Mutations in a minibinder against a Bacteroidia single-stranded DNA-binding protein

The target was single-stranded DNA-binding protein from Bacteroidia.

Target sequence: MSVNKVILIGNVGQDPRVKYFDTGSAVATFPLATTDRGYTLANGTQIPERTEWHNIVASNRLAEIVDKYVHKGDKLYLEGKIRTRSYSDQSGAMRYITEIFVDNMEMLSPKGANTGAGAPQPSATQAQQPQQMQQPQQPQQQAQPSQAQPIQDNPADDLPF

Starting binder: SALEAFEAAYAEFMGTFQEIFEELGDQLSDEEKDELMDAYMDVYLEMLYTLLLLEAAEEAEES

The two are predicted to dock like this:
């Protein structure tokens, strides 16, 4: 028994490309970027930020989800498997290409954040009230209106117990 | 086999693109890099699609 498992969280580097087979299943591919932050060592040496690009491949139902919901800039959580292919370049040196075939994916960007909401900040004056407070108990906002929620319920006869 | 020959061509395409980015990356603006990557993705998808078809055909033959 062997294990081939990759876990990544990163940002989509280009809009995905998706193509459908005659059977109706699909394949999608896009680059995912993961970034190690830069830092400075105790002796003053600066280590720069590094970005690693991953070739992501999704199939079938995941490819359909990618086609509909994944866009450049989105943040994703991915689990998958590595496949590495080799070739000789024109100079005769061996080179290797690694692809990540996705088994599971979660979208970490809010759905409207990249397309409808825009940056919440440009005029933060009002965009900021999500409020947070209203949540949640629903009652909220109805908040003002929700304060008029007399629940009547009829729980079965008013048993005292 | 046809699958093996195509796999080699596919890997060579991918590696050639990486070499171009490594050699020219310092000379390209961020916009130029983005456009080059965008064009590359279209070709990459077509090659990946063909590879997957050939893999499926070989698996069916083995079963």
């Amino acid at each position: 028994m062997s294990v081939n498992k990759v876990i990544l969280i990163g940002n989509v580097g280009q809009d995905p490309r998706v193509k459908y087979f005659d059977t109706g299943s699909a394949v999608a591919t896009f680059p995912l970027a993961t970034t190690d932050r830069g830092y400075t060592l105790a002796n003053g040496t600066q280590i720069p930020e590094r970005t690693e690009w991953h070739n992501i491949v999704a199939s079938n139902r995941l490819a359909e989800i990618v086609d509909k919901y994944v866009h450049k800039g989105d943040k994703l959580y991915l689990e998958g498997k590595i496949r590495t292919r080799s070739y000789s370049d024109q100079s005769g040196a061996m080179r290797y290409i690694t692809e990540i075939f996705v088994d599971n994916m979660e979208m970490l960007s809010p759905k409207g954040a990249n397309t409808g909401a825009g940056a919440p900040q440009p005029s933060a004056t009002q965009a900021q009230q999500p409020q947070q407070m209203q949540q949640p108990q629903q009652p909220q906002q109805q908040a003002q209106p929700s304060q008029a929620q007399p629940i009547q319920d009829n729980p079965a006869d008013d048993l005292p117990f | 086999s046809a699958l093996e020959a195509f796999e080699a061509a596919y890997a060579e395409f991918m590696g050639t693109f990486q070499e171009i980015f490594e050699e020219l990356g310092d000379q390209l603006s961020d916009e130029e890099k983005d456009e080059l990557m965008d064009a590359y993705m279209d070709v990459y998808l077509e090659m990946l699609y063909t590879l997957l078809l050939l893999e499926a055909a070989e698996e069916a033959e083995e079963s």

All structures and changes in binding described here were predicted by computation, and none was measured.

The first mutant combined E7A, A11V, Q18R and Y44M. Binder E7 had formed a salt bridge with target R85, A11 had rested on target Y87, Q18 had grazed target I97, and Y44 had contacted target T29 and hydrogen-bonded to E99. The mutations were predicted to stabilize the complex, and this became the working design. Binder A7, R18 and M44 made no lasting contacts, but V11 nestled among target R85, S86, Y87, R95, Y96 and I97. Filling this strand surface with a branched hydrophobic group may have outweighed the lost polar bonds.

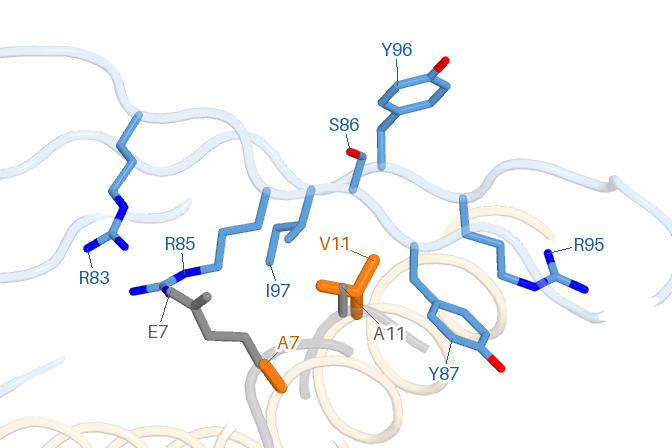
A11V and E7A near target R85, Y87 and I97, with old side chains gray, new ones orange and target residues blue. In every panel, a dashed line is a polar contact in that particular model; the text goes by what most predictions agree on, which may be fewer bonds.

A8L, F21S, D42Q and L48Q came next. In the working design, binder A8 lay against target Y87, F21 brushed target W53, D42 paired with target R17, and L48 covered target V27 and V57. The modelled interaction became much weaker. The binder sat differently, with Q48 hydrogen-bonding to target E99 and Q42 beside target Q14. Losing both a hydrophobic contact and a charge pair plausibly unsettled the second helix.

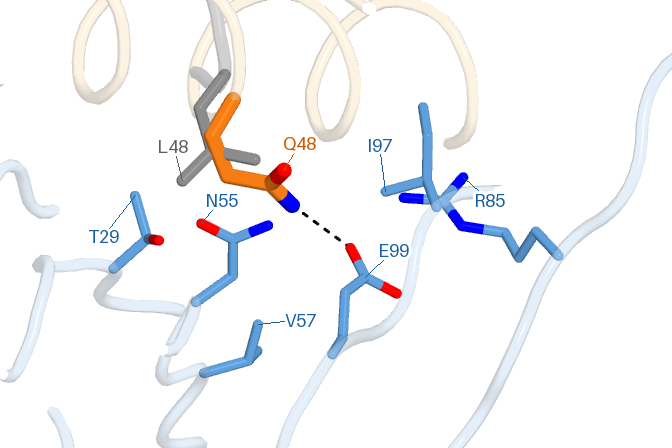
L48Q near target T29, N55, V57 and E99, with the two binders superposed.

The third mutant carried M14N, K33R and D38S. Binder M14 had touched target I97, K33 had no regular partner, and D38 had met target Q14 and bound R17 through a salt bridge and a backbone hydrogen bond. This set was expected to help greatly and was carried forward. Binder S38 hydrogen-bonded to target R17, N14 stayed on target I97, and R33 remained free. Elsewhere, binder F17 reached target W53, while binder R18 gained a salt bridge to target E52 and a hydrogen bond to the W53 backbone. Smaller side chains at 14 and 38 may have let the helices settle toward this patch.

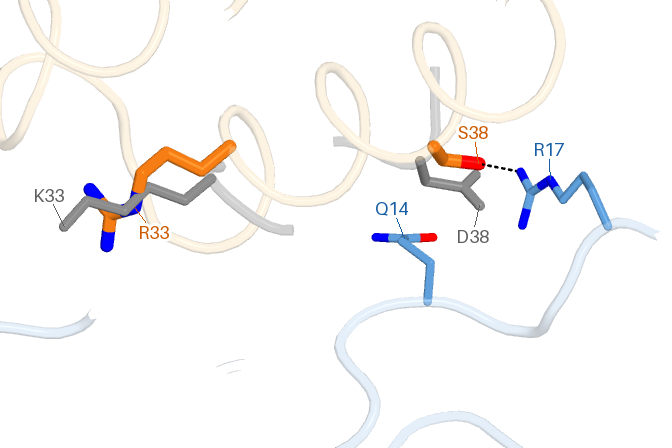
D38S and K33R, shown with target Q14 and R17.

R18T, E19K, S38F and Y49H were then applied together. They altered the binder's links from R18 to target E52 and W53, from E19 to target R95, from S38 to target R17, and from Y49 to target K19 and F21. The combination was predicted to destabilize the complex severely, and no reliable binding arrangement emerged. Threonine probably could not span the arginine's reach, and lysine would bring positive charge toward target R95.

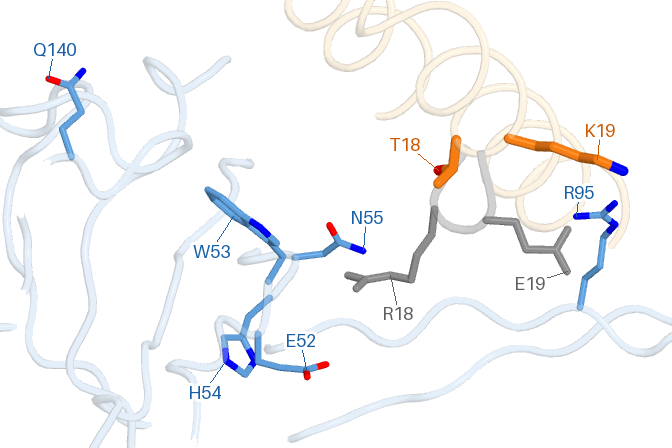
R18T and E19K, shown with target E52, W53 and R95.

Another mutant introduced E12K, S38T and L53P. Binder E12 had been near the like-charged target D89, S38 had hydrogen-bonded to target R17, and L53 had leaned on target F21. The modelled interaction weakened sharply. Binder K12 skimmed target R95, and T38 kept only the backbone bond to target R17. Binder P53 still touched target F21, but its neighbour L52 no longer did, suggesting that proline had distorted the end of the helix.

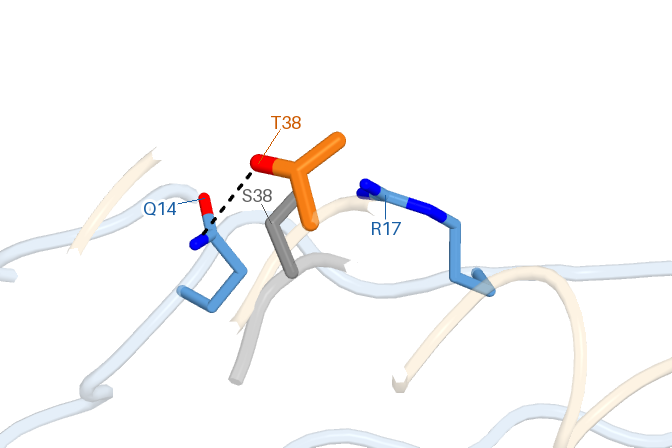
S38T beside target Q14 and R17.

The sixth mutant comprised F17L, F21N, D34N and L45N. Binder F17 had lain against target W53, with binder F21 at its edge; D34 had bonded to target Q14 and K72; and L45 had spanned target R17, V18, K19 and T29. These mutations were expected to hurt badly. The binder could not be placed with confidence, perhaps because it had surrendered hydrophobic surface on both helices along with a salt bridge.

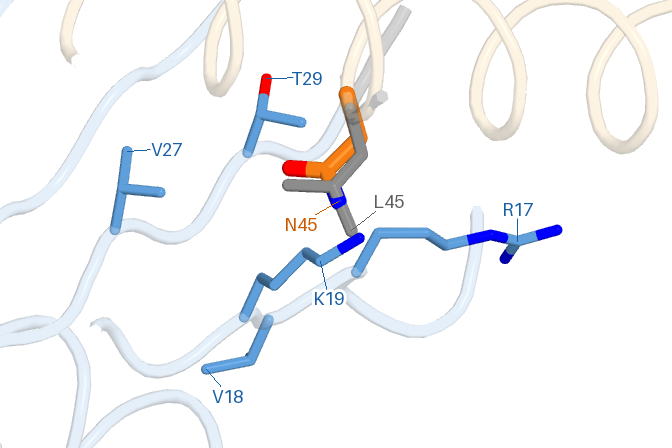
L45N overlaid on the earlier complex, near target R17, V18, K19 and T29.

Y10P, E12S, E46Y and Y49F followed. Binder Y10 had contacted target R85 and I97 and hydrogen-bonded to E99, while E12 sat near target D89. Binder E46 had paired with target K19, and Y49 had covered target K19 and F21. A large destabilization was predicted, with no dependable geometry for the complex. Proline was a likely contributor, since it removes the tyrosine's contacts and interrupts helical hydrogen bonding.

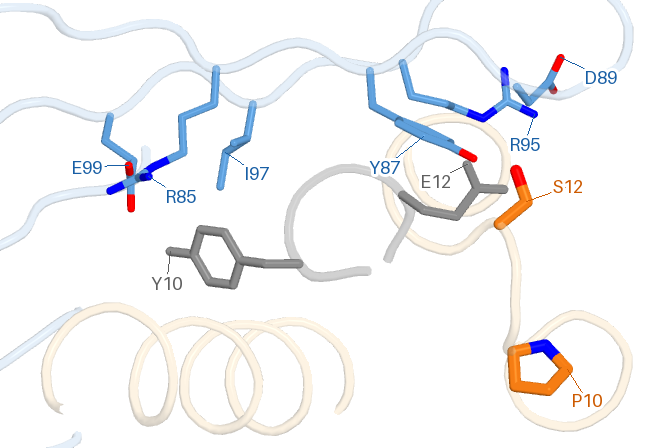
Y10P and E12S overlaid on the earlier complex, near target R85, D89, I97 and E99.

The next mutant joined V11E, N14M and L45W. Binder V11 had occupied the surface around target Y87 and R95, N14 had touched target I97, and L45 had rested on the strand bearing target R17 and K19. The modelled interaction was far weaker, and the binder's position was uncertain. Burying a charge at 11 or fitting a bulky ring at 45 could each have been costly.

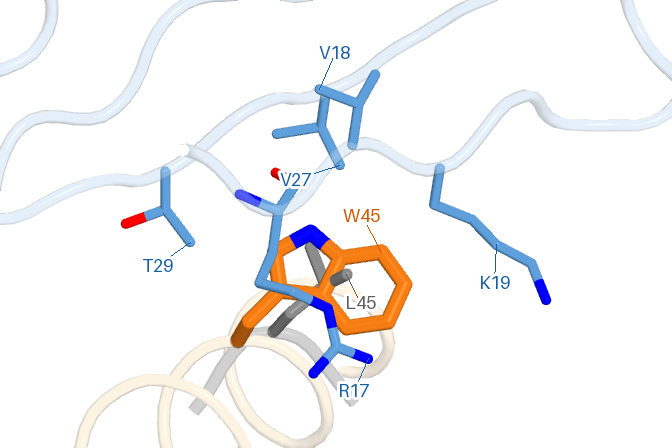
L45W, shown with target R17, V18, K19, V27 and T29.

T16Y, R18I, D34Q and S38E replaced four polar binder residues. T16 had hydrogen-bonded to target R95, R18 had engaged target E52 and W53, D34 had bound target Q14 and K72, and S38 had bound target R17. The set was expected to hurt considerably. Binder E38 formed a salt bridge with target R17 and Q34 kept a bond to target Q14, but the binder shifted, and its F17, M37 and Y40 all left target W53. The new charge pair apparently could not make up for those losses.

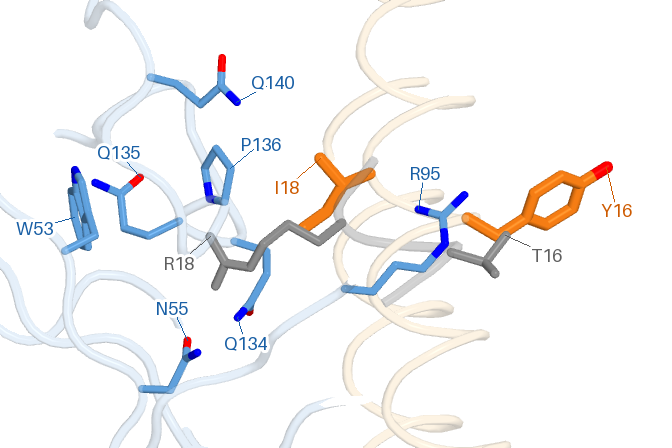
R18I and T16Y, shown with target W53, R95 and P136.

The tenth mutant contained M44H, L45I, Y49A and L53E. Binder M44 had touched target N55, L45 had lain across target R17 to K19 and T29, Y49 had met target K19 and F21, and L53 had also met target F21. Predicted stability was essentially unchanged, so the working design was retained. Binder H44 contacted target T29, the other three positions kept their partners, and binder E12 gained a salt bridge to target R95. Large hydrophobic groups at 49 and 53 therefore seemed dispensable, although opposing effects might have cancelled.

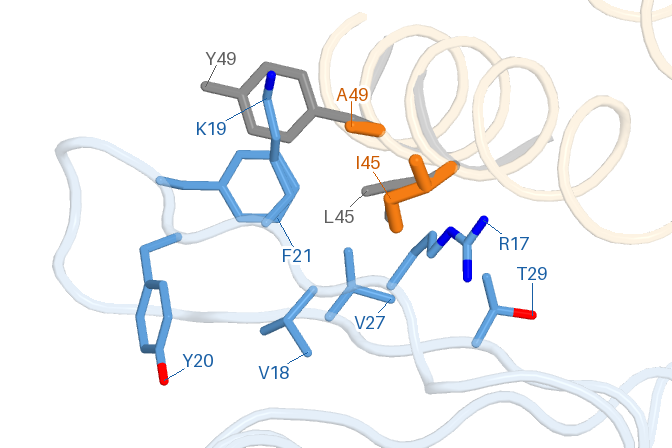
L45I and Y49A near target R17, K19, F21 and T29.

M44H and L45I then appeared alongside A7E and D30P. Binder A7 and D30 had no steady partners, whereas M44 touched target N55 and L45 covered target R17, V18, K19 and T29. This mutant was predicted to stabilize the complex and became the working design. Binder E7 recovered its salt bridge to target R85, H44 met target T29, I45 kept the leucine's partners except V18, and E12 again paired with target R95. Binder P30 stayed clear of the target. The restored charge pair may explain the advantage over the preceding mutant, but P30 and the retention of Y49 and L53 could also have contributed.

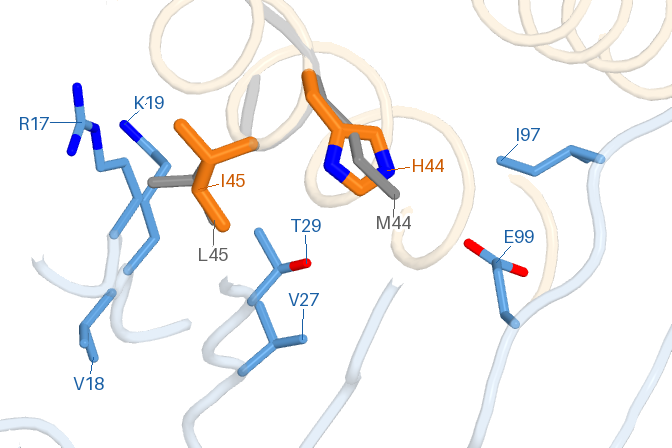
L45I and M44H near target R17, K19 and T29.

E7W, V11W, E19Q and L51Y were tried on this background. Binder E7 and E19 had paired with target R85 and R95 respectively, V11 had sat against target Y87 and its neighbours, and L51 had just reached target R85. The modelled interaction grew much weaker. Binder W11 contacted target R85, Y87 and I97, and Y51 met target R85, but both salt bridges vanished. Binder Y10 also lost target R85, I97 and its bond to E99, possibly crowded out by the tryptophan at 11.

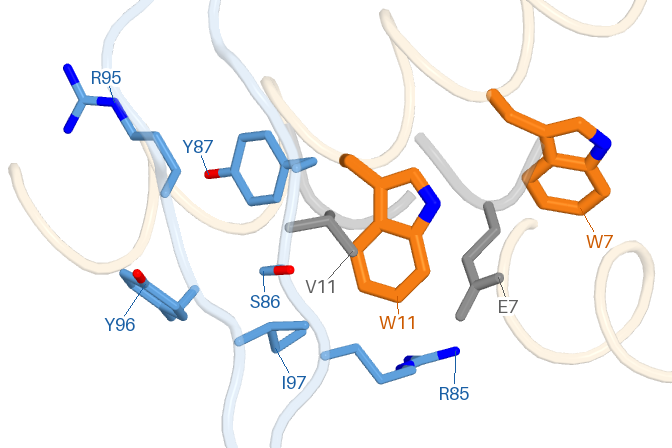
V11W and E7W near target R85, Y87 and I97.

A further mutant brought together E12S, R18Y and Y49E. Binder E12 had paired with target R95, R18 had bound target E52 and W53, and Y49 had rested on target K19 and F21. Strong destabilization was predicted. Binder Y18 touched target W53 and hydrogen-bonded to N55, and E49 paired with target K19. However, the salt bridges at 12 and 18 were gone, and binder F17 and Y40 left target W53, suggesting that arginine had helped organize that patch.

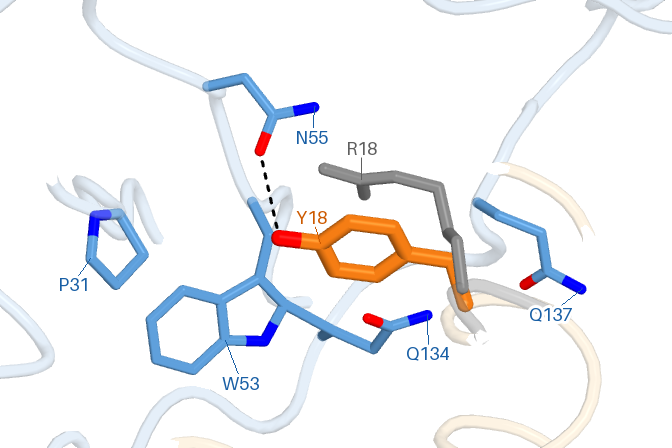
R18Y near target P31, W53 and N55, with the two binders superposed.

E12Q, M37V and S38D changed binder residues that had contacted target R95, target Q14 and W53, and target R17, respectively. They were expected to hurt substantially. Binder D38 regained its salt bridge to target R17, but the binder moved: Q12 lay on target Y87, V37 and F17 lost target W53, and R18 lost target E52. As with glutamate earlier, an acid at 38 coincided with poorer contact around target W53, although the shorter side chain at 37 may have shared responsibility.

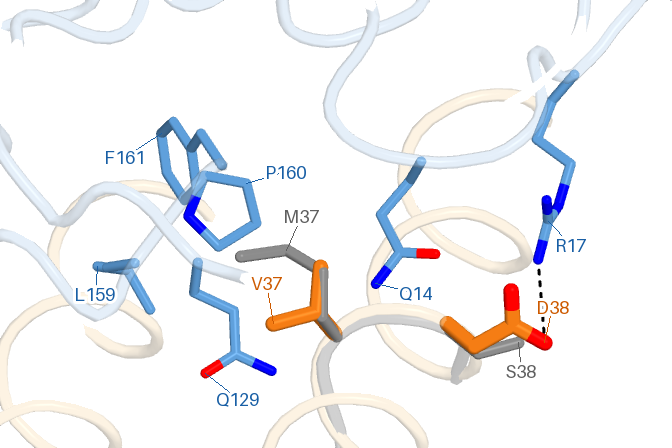
M37V and S38D near target Q14 and R17, with the two binders superposed.

Y10I, G15W and Y49D were also examined. Binder Y10 had engaged target R85, I97 and E99, G15 had lightly touched target R95 and Y96, and Y49 had covered target K19 and F21. The modelled interaction weakened greatly. Binder I10 and D49 made only glancing contacts. Binder W15 lay against target R95 and Y96, but T16 and E19 lost their bonds to that arginine, perhaps because the ring obstructed them.

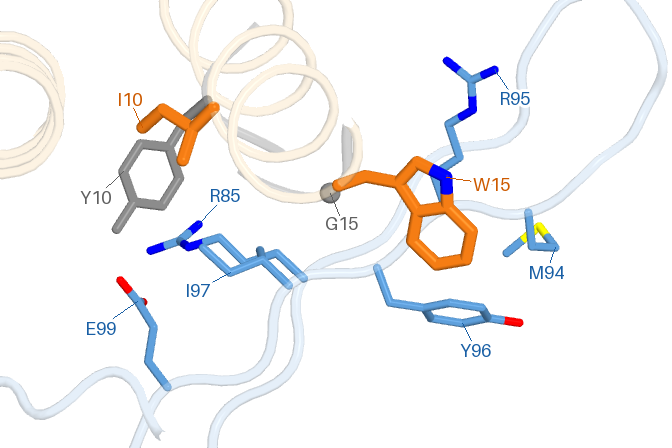
Y10I and G15W near target R85, R95, Y96, I97 and E99.

Another mutant combined V11I, M41H, E46Q and L48Q. Binder V11 had fitted beside target Y87, and M41 had spanned target Q14, R17, T29, F30 and P31. Binder E46 had paired with target K19, and L48 had covered target V27, T29 and V57. The set was predicted to destabilize the complex heavily, leaving no trustworthy placement. Polar groups at 41 and 48 probably suited their largely nonpolar surroundings poorly.

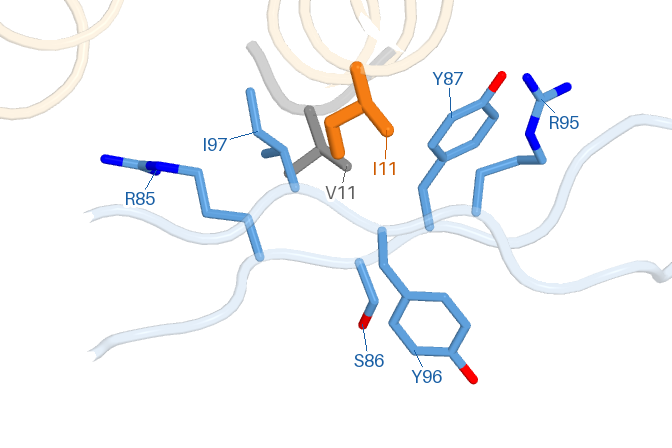
V11I among target R85, S86, Y87, R95, Y96 and I97.

The best design overall was the eleventh mutant, whose modelled interaction was confidently placed and far stronger than that of the starting binder. Its net mutations were A11V, M14N, Q18R, D30P, K33R, D38S, Y44H and L45I.

Final binder: SALEAFEAAYVEFNGTFREIFEELGDQLSPEERDELMSAYMDVHIEMLYTLLLLEAAEEAEES

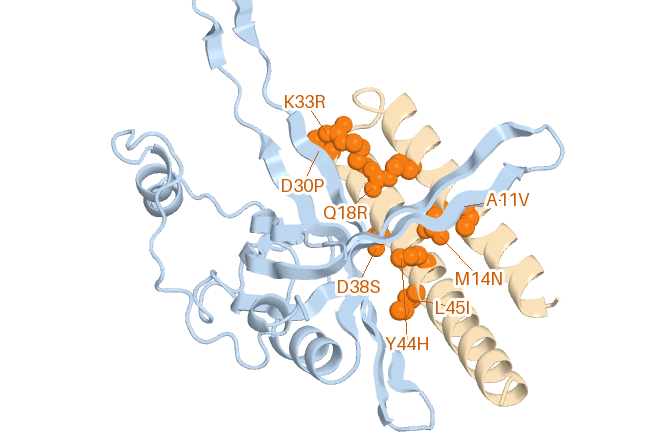
The final complex, with the target pale blue, the binder pale orange and side chains differing from the start as orange spheres.

Because mutations always came in groups, preferences at single positions remained inferences. On the first helix, the predictions favored tyrosine at 10 to reach target E99, a compact valine at 11 beside target Y87, and arginine at 18 to engage target E52 and W53. They favored keeping that tryptophan surrounded by binder F17, F21, M37 and Y40. On the second helix, they favored a small serine at 38 against target R17, and hydrophobic side chains at 41, 45 and 48 over the strands bearing target V27 and T29. Around this core, acids at binder positions 7, 12, 19, 34, 42 and 46 complemented the target's arginines and lysines, while 44, 49 and 53 appeared more tolerant. The predictions argued against proline within the helices, tryptophan at 11, 15 or 45, polar replacements in the hydrophobic core, and new salt bridges gained at the expense of contact with target W53.